# Mutating a nanobody against glutathione synthetase

The target is bacterial glutathione synthetase, in the portion given here: MIKLGIVMDPIAHINIKKDSSFAMLLEAQRRGYELHYMEMADLYLNNGEARARTRLLSVEQNYDKWYEFGSEQDIALADLNVVTDA

The starting nanobody, numbered sequentially along its chain, is: QVQLQESGGGLVQAGGSLRLSCAASERISSFLEMGWYRQAPGKEREFVATIYIDGETDYADSVKGRFTISRDNAKNTVYLQMNSLKPEDTAVYYCAAEKIEFFMFYEYWGQGTQVTVSS

Backbone model:
Amino acid sequence: MIKLGIVMDPIAHINIKKDSSFAMLLEAQRRGYELHYMEMADLYLNNGEARARTRLLSVEQNYDKWYEFGSEQDIALADLNVVTDA
Amino acid sequence: QVQLQESGGGLVQAGGSLRLSCAASERISSFLEMGWYRQAPGKEREFVATIYIDGETDYADSVKGRFTISRDNAKNTVYLQMNSLKPEDTAVYYCAAEKIEFFMFYEYWGQGTQVTVSS
Repeated sequence: MIKLGIVMDPIAHINIKKDSSFAMLLEAQRRGYELHYMEMADLYLNNGEARARTRLLSVEQNYDKWYEFGSEQDIALADLNVVTDA
Repeated sequence: QVQLQESGGGLVQAGGSLRLSCAASERISSFLEMGWYRQAPGKEREFVATIYIDGETDYADSVKGRFTISRDNAKNTVYLQMNSLKPEDTAVYYCAAEKIEFFMFYEYWGQGTQVTVSS
């Protein structure tokens, strides 16, 4: 199971018609990857270990509702394949 | 730019073995998957095997039990061990790798290495 750590600006504020990041999220989901959503404020250090409070993310090509959050997890970044928006 | 370089191809008699190598110009731990594809003359390129970043593998039915994909992260290299080779395995073998960077998928291909299996 591939677990992507998605570090991005608030997904509620993106323009899905123009945002290439959203196209990547749709394709990663289609491939069956777990999308672990986080914002920069969710990252923290615990005794030198990088961790995040993440939420599982589902996405849909729907201009009125393009995302939904699932369960929240506290996870080590080392257990994720982390990608960032820049 | 990511570069992939295949080696280990050649001529082998049916029933023989070859090991292909694919050396990457960057750490292979940055790729979500790496794998092998092949193309015989006059045919479409076809999937052979892949290894995912989590270590899971997948194989085309035509090679299961005969081919084994593996990797060595310290050498930035992925291998394809090909055993019990058949004339129908004759093809150019391509290494491919894929990653996500800046929220985009990037696909990289080597130039290919010829494998010829004589009867």

All structures and effects of mutations described here are computed predictions, not measurements.

1. The first variant is S30N+F102H. The binder's S30, in CDR1, has no steady contact with the target, while F102, in CDR3, rests on target A86. Versus the starting design, this variant is predicted to be the stronger binder, and it becomes the working design. H102 still rests on A86 and N30 finds no steady partner, so the contacts neither explain the gain nor assign it to either mutation.

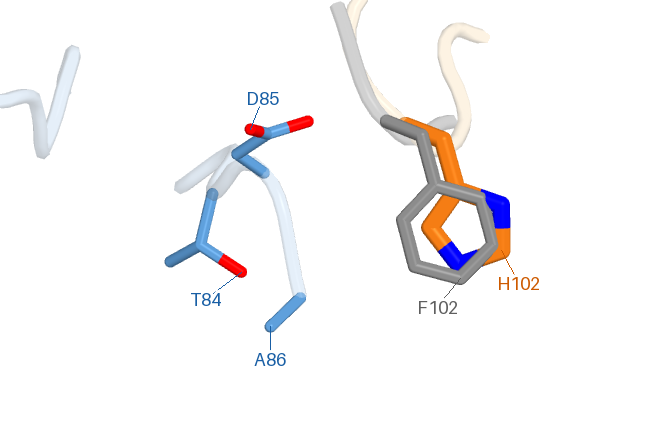
F102H beside target T84, D85 and A86, with the old side chain in gray, the new one in orange and target residues in blue. Only one of the repeated predictions is pictured each time, with dashes for its possible hydrogen bonds; only those that persist from model to model count as bonds in the text.

2. F105Y adds a hydroxyl to a CDR3 ring that lies against target M24, E27, A28 and R31 on a helix, and Y33 just beyond. The prediction is a setback, so F105 stays. The tyrosine hydrogen-bonds to R31 but gives up M24, A28 and Y33, while binder E33 gains a hydrogen bond to target Y33. The new polar contacts probably do not repay the lost nonpolar packing.

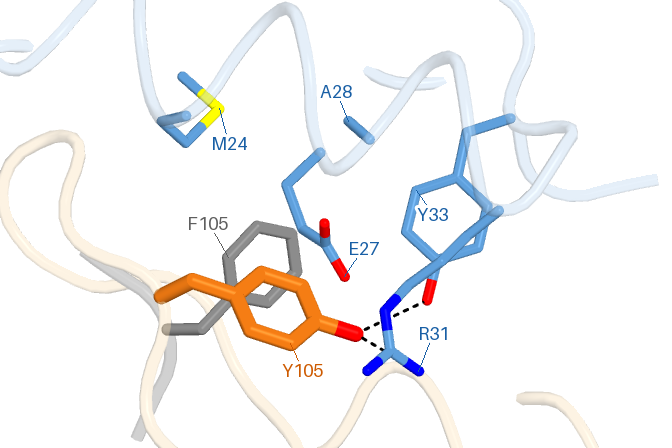
F105Y with target M24, E27, A28, R31 and Y33.

3. I100G+F103M changes two hydrophobic CDR3 residues. I100 sits on target L4, M24 and V83, and F103 lies among target M8, S21, M24, V83, T84 and D85. The variant is predicted to engage the target far less strongly than the working design does, and is dropped. No reliable bound arrangement emerges. Removing one side chain and an aromatic ring plausibly hollows out the interface, though the two effects cannot be separated.

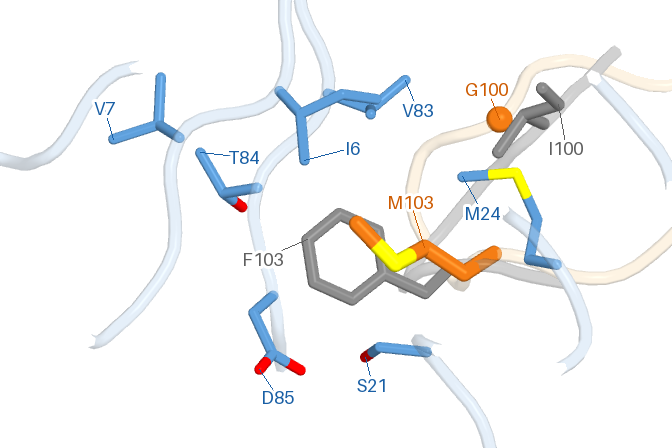
I100G+F103M with target I6, S21, M24, V83 and their neighbors.

4. I100V trims a single carbon from the isoleucine that contacts target L4, M24 and V83. With this mutation the binder is expected to grip the target far worse, and isoleucine is retained. The binder can no longer be placed with confidence, so there are no new contacts to read. Such a large response suggests that this hydrophobic patch needs the full reach of isoleucine.

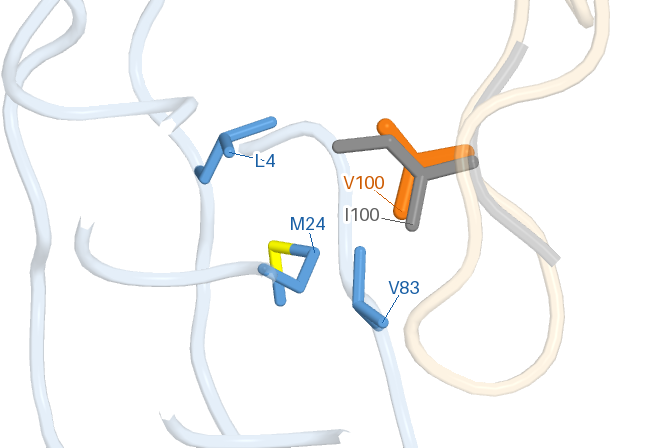
I100V with target L4, M24 and V83.

5. I100F puts an aromatic ring in place of the same isoleucine, over target L4, M24 and V83. Predicted affinity falls, and the mutation is set aside. F100 keeps those partners, but binder F103 loses target M24 and picks up I6 and L25. The ring seems to cover the patch at the price of disturbing its neighbor, a smaller penalty than valine incurs.

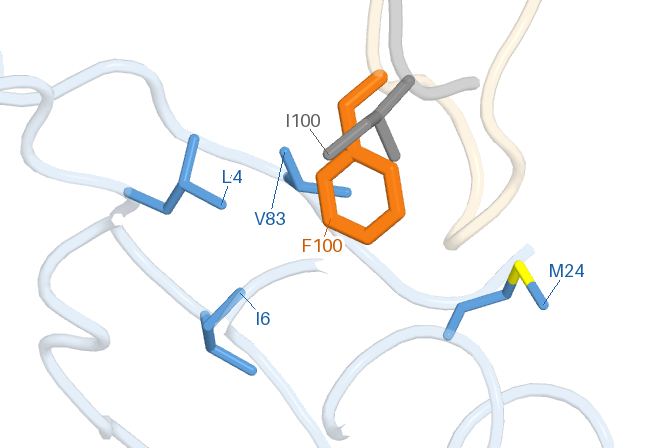
I100F with target L4, I6, M24 and V83.

6. L32R+F103Y alters CDR1 and CDR3 together. L32 nestles against target I2, L4, Y33 and N81, and F103 occupies its site between target M8, S21, M24 and V83 to D85. Computed binding drops sharply, and neither mutation is kept. The modelled complex is too uncertain to interpret. A charge in the leucine's largely nonpolar surroundings could be responsible, as could a hydroxyl on the closely surrounded ring, or both.

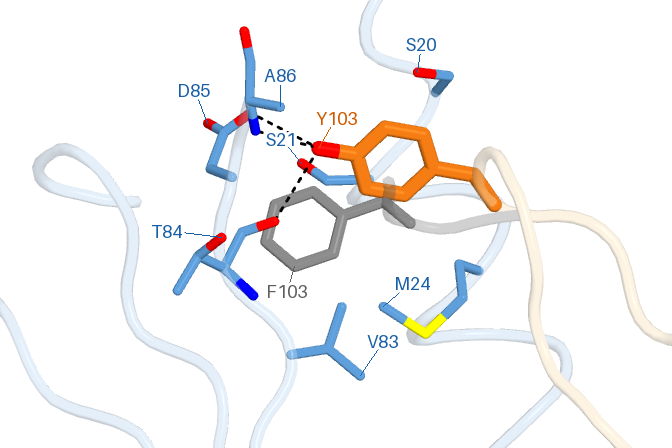
F103Y with target S20, S21, M24 and V83 to A86.

7. In Y52W+E98R, the CDR2 tyrosine being replaced only grazes target I2, whereas the CDR3 glutamate forms a salt bridge with target R31. Versus the working design, the variant is predicted to be much the weaker binder, and it is discarded. It settles into no dependable position. Facing R31 with another arginine is the obvious suspect, but the tryptophan may share the blame.

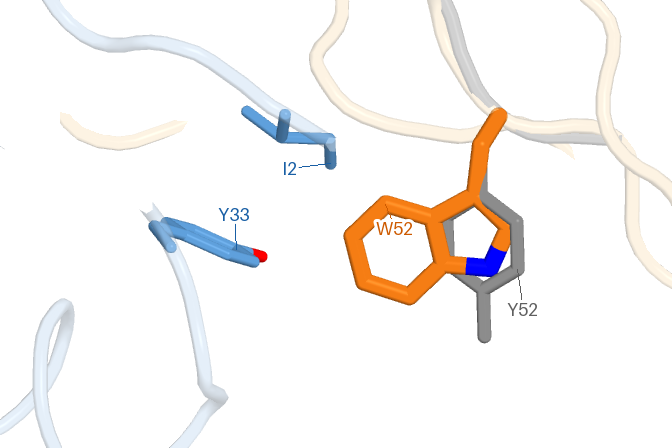
Y52W, laid onto the earlier design's pose, with target I2 and Y33.

8. L32W enlarges the CDR1 leucine that touches target I2, L4, Y33 and N81. This amounts to a predicted setback, so leucine stays. The tryptophan trades Y33 for target V83, and binder I100 loses target L4, although binder E33 gains a salt bridge to target R31. The bulky indole probably intrudes on the patch that I100 occupies.

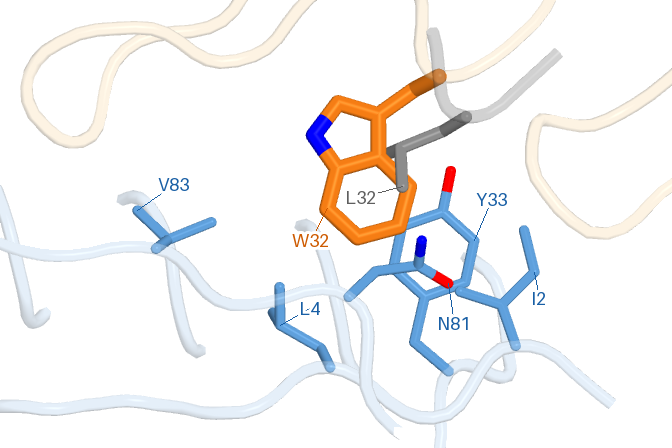
L32W with target I2, L4, Y33, N81 and V83.

9. I53S replaces a CDR2 isoleucine that leans on N81, in a target strand. The variant is predicted to engage the target more strongly and becomes the working design. Serine hydrogen-bonds to N81, and a small polar partner likely suits that amide better than a hydrocarbon does. The gain comes even though binder L32, H102 and F103 lose their packing against target L4, A86 and M8, respectively.

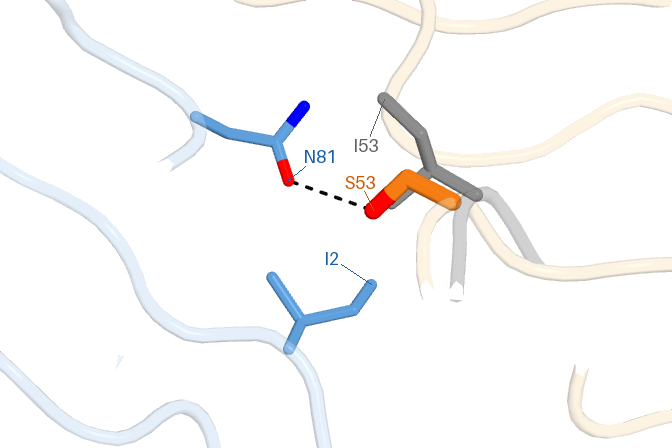
I53S with target I2 and N81.

10. M34A+Y52K changes a CDR1 methionine with no steady target contact and the CDR2 tyrosine, which now rests on target I2. With this pair, the binder is expected to grip better, and both mutations are carried forward. K52 also lies against I2, presumably through the aliphatic part of its side chain, and A34 makes no steady contact. The unchanged contacts do not reveal which mutation helps, or why.

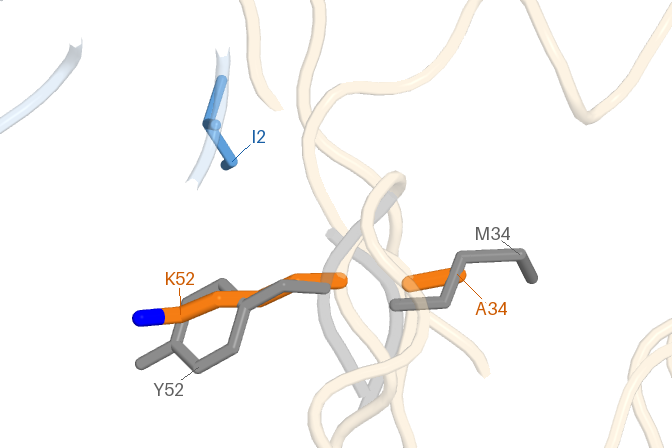
M34A+Y52K with target I2.

11. S53V exchanges the serine that hydrogen-bonds to target N81 for a small, branched hydrophobic residue. Modelled affinity falls, so serine remains. Valine touches target I2 and N81, and binder F105 gains contact with target Y33, but the hydrogen bond is gone. Serine has now outperformed both isoleucine and valine, which suggests that the polar bond is worth more here than added packing.

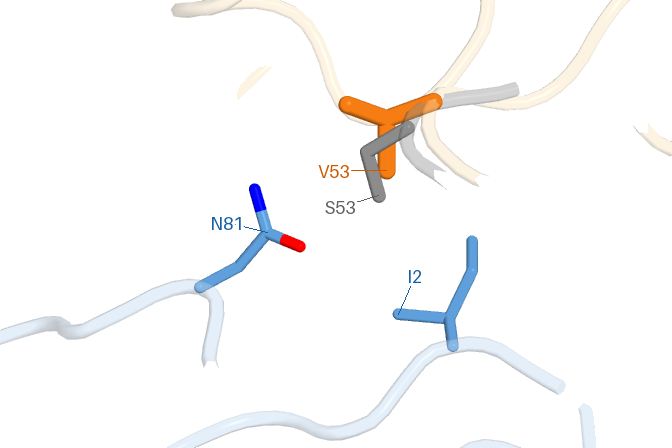
S53V with target I2 and N81.

12. N30D puts a negative charge on a CDR1 residue that only brushes target N81. Predicted binding stays about level, and the working design keeps N30. The aspartate makes the same glancing contact, so this position is probably too peripheral for the difference between an amide and a carboxylate to matter.

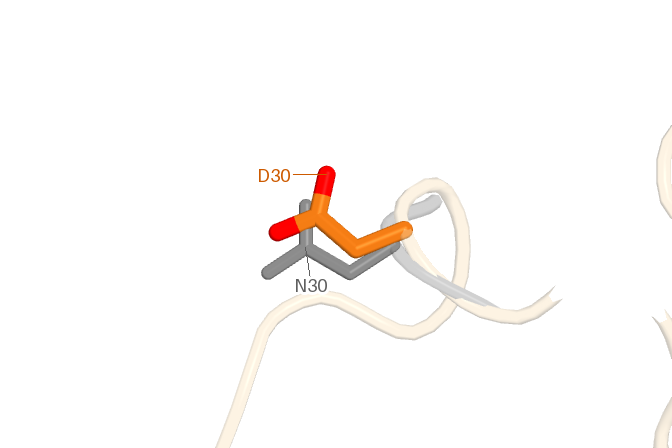
N30D, with no target residue close enough to be drawn.

13. D54E+E98D lengthens one acidic side chain and shortens another. D54, in CDR2, lies against target M1 and hydrogen-bonds to its backbone, while E98 pairs with target R31. Versus the working design, this is predicted to be the weaker binder, and it is not kept. D98 preserves the salt bridge, but E54 only skims M1 and I2, and binder E56 takes up a bond to the M1 backbone. The looser fit at position 54 may explain the loss, though a less favorable geometry at 98 cannot be excluded.

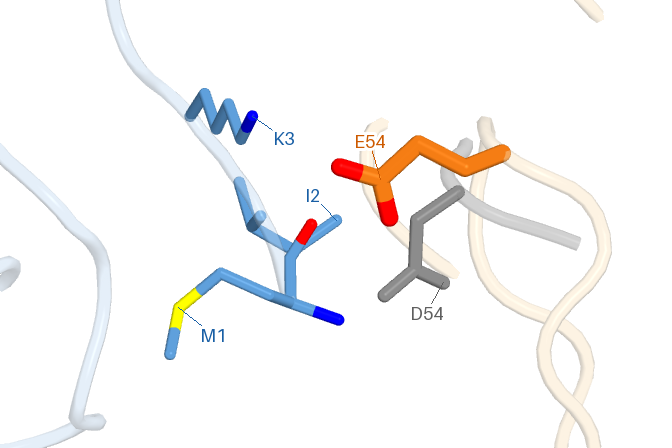
D54E with target M1, I2 and K3.

14. H102F restores the original CDR3 phenylalanine where histidine lightly touches target S20, T84, D85 and A86. The computed result is a setback, and histidine stays. Phenylalanine makes similarly faint contacts, without S20. This reversal suggests that H102 contributed to the gain in the first variant. A polar ring may suit this fairly polar edge, but such slight contacts offer little evidence of a mechanism.

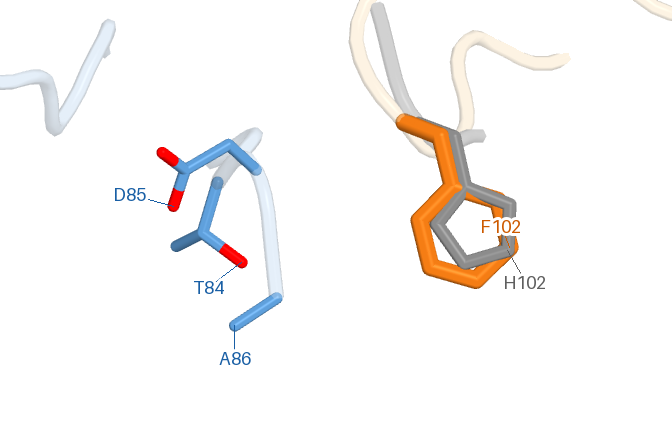
H102F with target T84, D85 and A86.

15. E98W+M104S replaces the glutamate paired with target R31 and a CDR3 methionine that just reaches target S20. The variant is predicted to engage the target far less strongly, and is dropped. W98 lies against R31 without a complementary charge, S104 grazes target M24, and binder S53 loses its bond to target N81. Binder E33 forms a salt bridge to R31 and a hydrogen bond to target Y33, evidently without rescuing the complex. Losing the acid at 98 is a likely cause, although it is not tested alone.

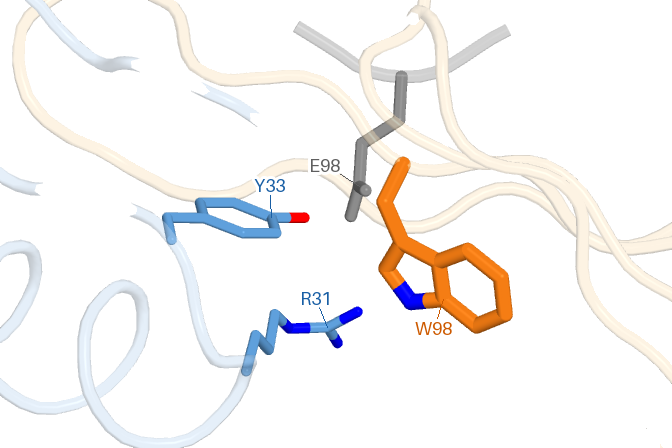
E98W with target R31 and Y33.

16. Y106K changes a CDR3 tyrosine that has no steady contact with the target. With lysine there, the binder is expected to grip better, and this becomes the working design. K106 has no steady partner either, but binder D54 gains packing against target I2, and binder F105 against target Y33. The benefit appears indirect, perhaps through a small adjustment in how the loop sits.

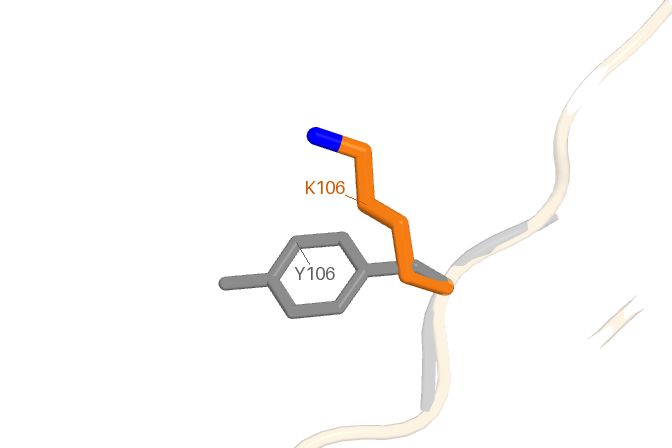
Y106K, with no target residue close enough to be drawn.

17. D54S+F103D alters two contact sites. D54 holds the backbone of target M1 and lies against M1 and I2, while F103 spans target I6, S20, S21, M24 and V83 to D85. Predicted affinity falls, and both mutations are rejected. S54 scarcely reaches M1. D103 hydrogen-bonds to S20 and the S21 backbone, but abandons the hydrophobic contacts and sits near the like charge of D85. Both sites plausibly contribute to the loss.

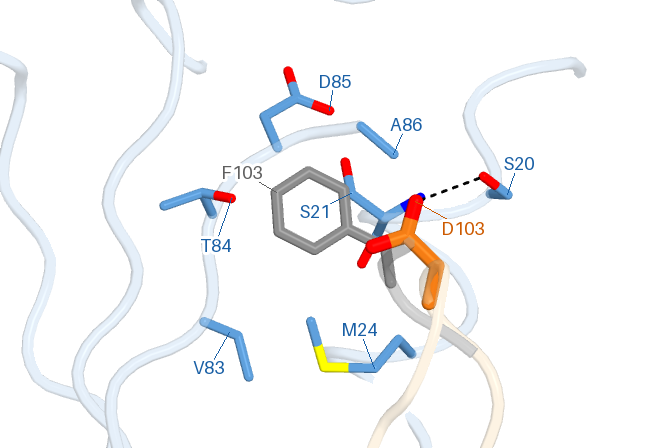
F103D with target S20, S21, M24 and V83 to A86.

18. I100E introduces a carboxylate where isoleucine meets target L4, M24 and V83. Computed binding drops steeply, so I100 stays. The glutamate retains only V83, and binder L32, D54 and F103 lose target Y33, I2 and I6, respectively. Burying a charge against these nonpolar side chains is probably costly enough to loosen the surrounding interface too.

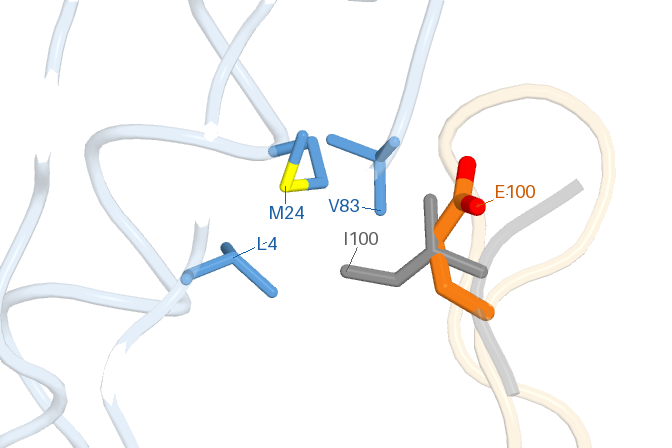
I100E with target L4, M24 and V83.

19. H102Q+F105Y changes the histidine that skims target S20 and T84 to A86, and the phenylalanine seated on target M24, E27, A28, R31 and Y33. Versus the working design, the variant is predicted to bind more weakly, and is not adopted. Q102 keeps the same light contacts. Y105 hydrogen-bonds to the backbone of M24 and A28 but loses packing against A28 and Y33, while the backbone of binder S29 gains a bond to target N81. Since F105Y also lost ground alone, it is the likelier cause, though glutamine may contribute.

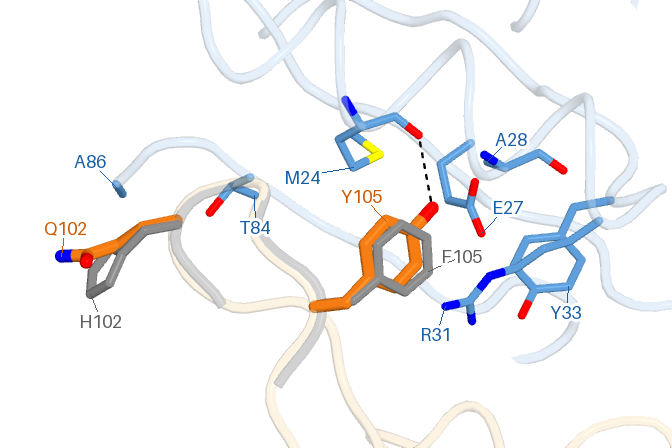
H102Q+F105Y with target M24, E27, A28, R31, Y33, T84 and A86.

The best design overall is that of variant 16, which carries S30N+M34A+Y52K+I53S+F102H+Y106K. It is predicted to bind far better than the starting nanobody, and its interface is modelled with confidence.

Its sequence is: QVQLQESGGGLVQAGGSLRLSCAASERISNFLEAGWYRQAPGKEREFVATIKSDGETDYADSVKGRFTISRDNAKNTVYLQMNSLKPEDTAVYYCAAEKIEHFMFKEYWGQGTQVTVSS

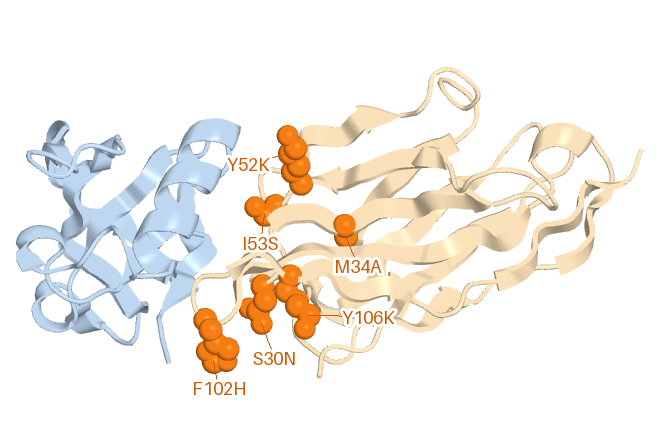
The whole final complex, with the target in pale blue, the binder in pale orange and the side chains that differ from the start as orange spheres.

Against this target, the predictions favor a closely fitted hydrophobic center supplied by CDR3. Binder I100 covers target L4, M24 and V83, and isoleucine does better there than a shorter, an aromatic or a charged side chain. Binder F103 spans the gap between the target helix at S20 to M24 and the stretch from V83 to D85. Phenylalanine appears to suit that site, although its replacements all came with a second mutation. Binder F105 lies along the helix toward target Y33 and does better without a hydroxyl. Beside this center, binder position 32 prefers leucine to the bulk of tryptophan.

Around the center, the predictions favor well-matched polar residues: E98 paired with target R31, S53 bonded to target N81, and D54 on the backbone of target M1. The evidence is cleanest for S53, because the two acids were changed only in pairs of mutations. At the binder's margins, histidine is preferred to phenylalanine at 102 and lysine to tyrosine at 106, while A34 and K52 help as a pair, all for reasons the contacts leave unclear. The changes to avoid are those that put charge or extra bulk into the hydrophobic center, shorten I100, remove the acid facing target R31, or trade a phenylalanine's nonpolar packing at 103 or 105 for hydrogen bonds.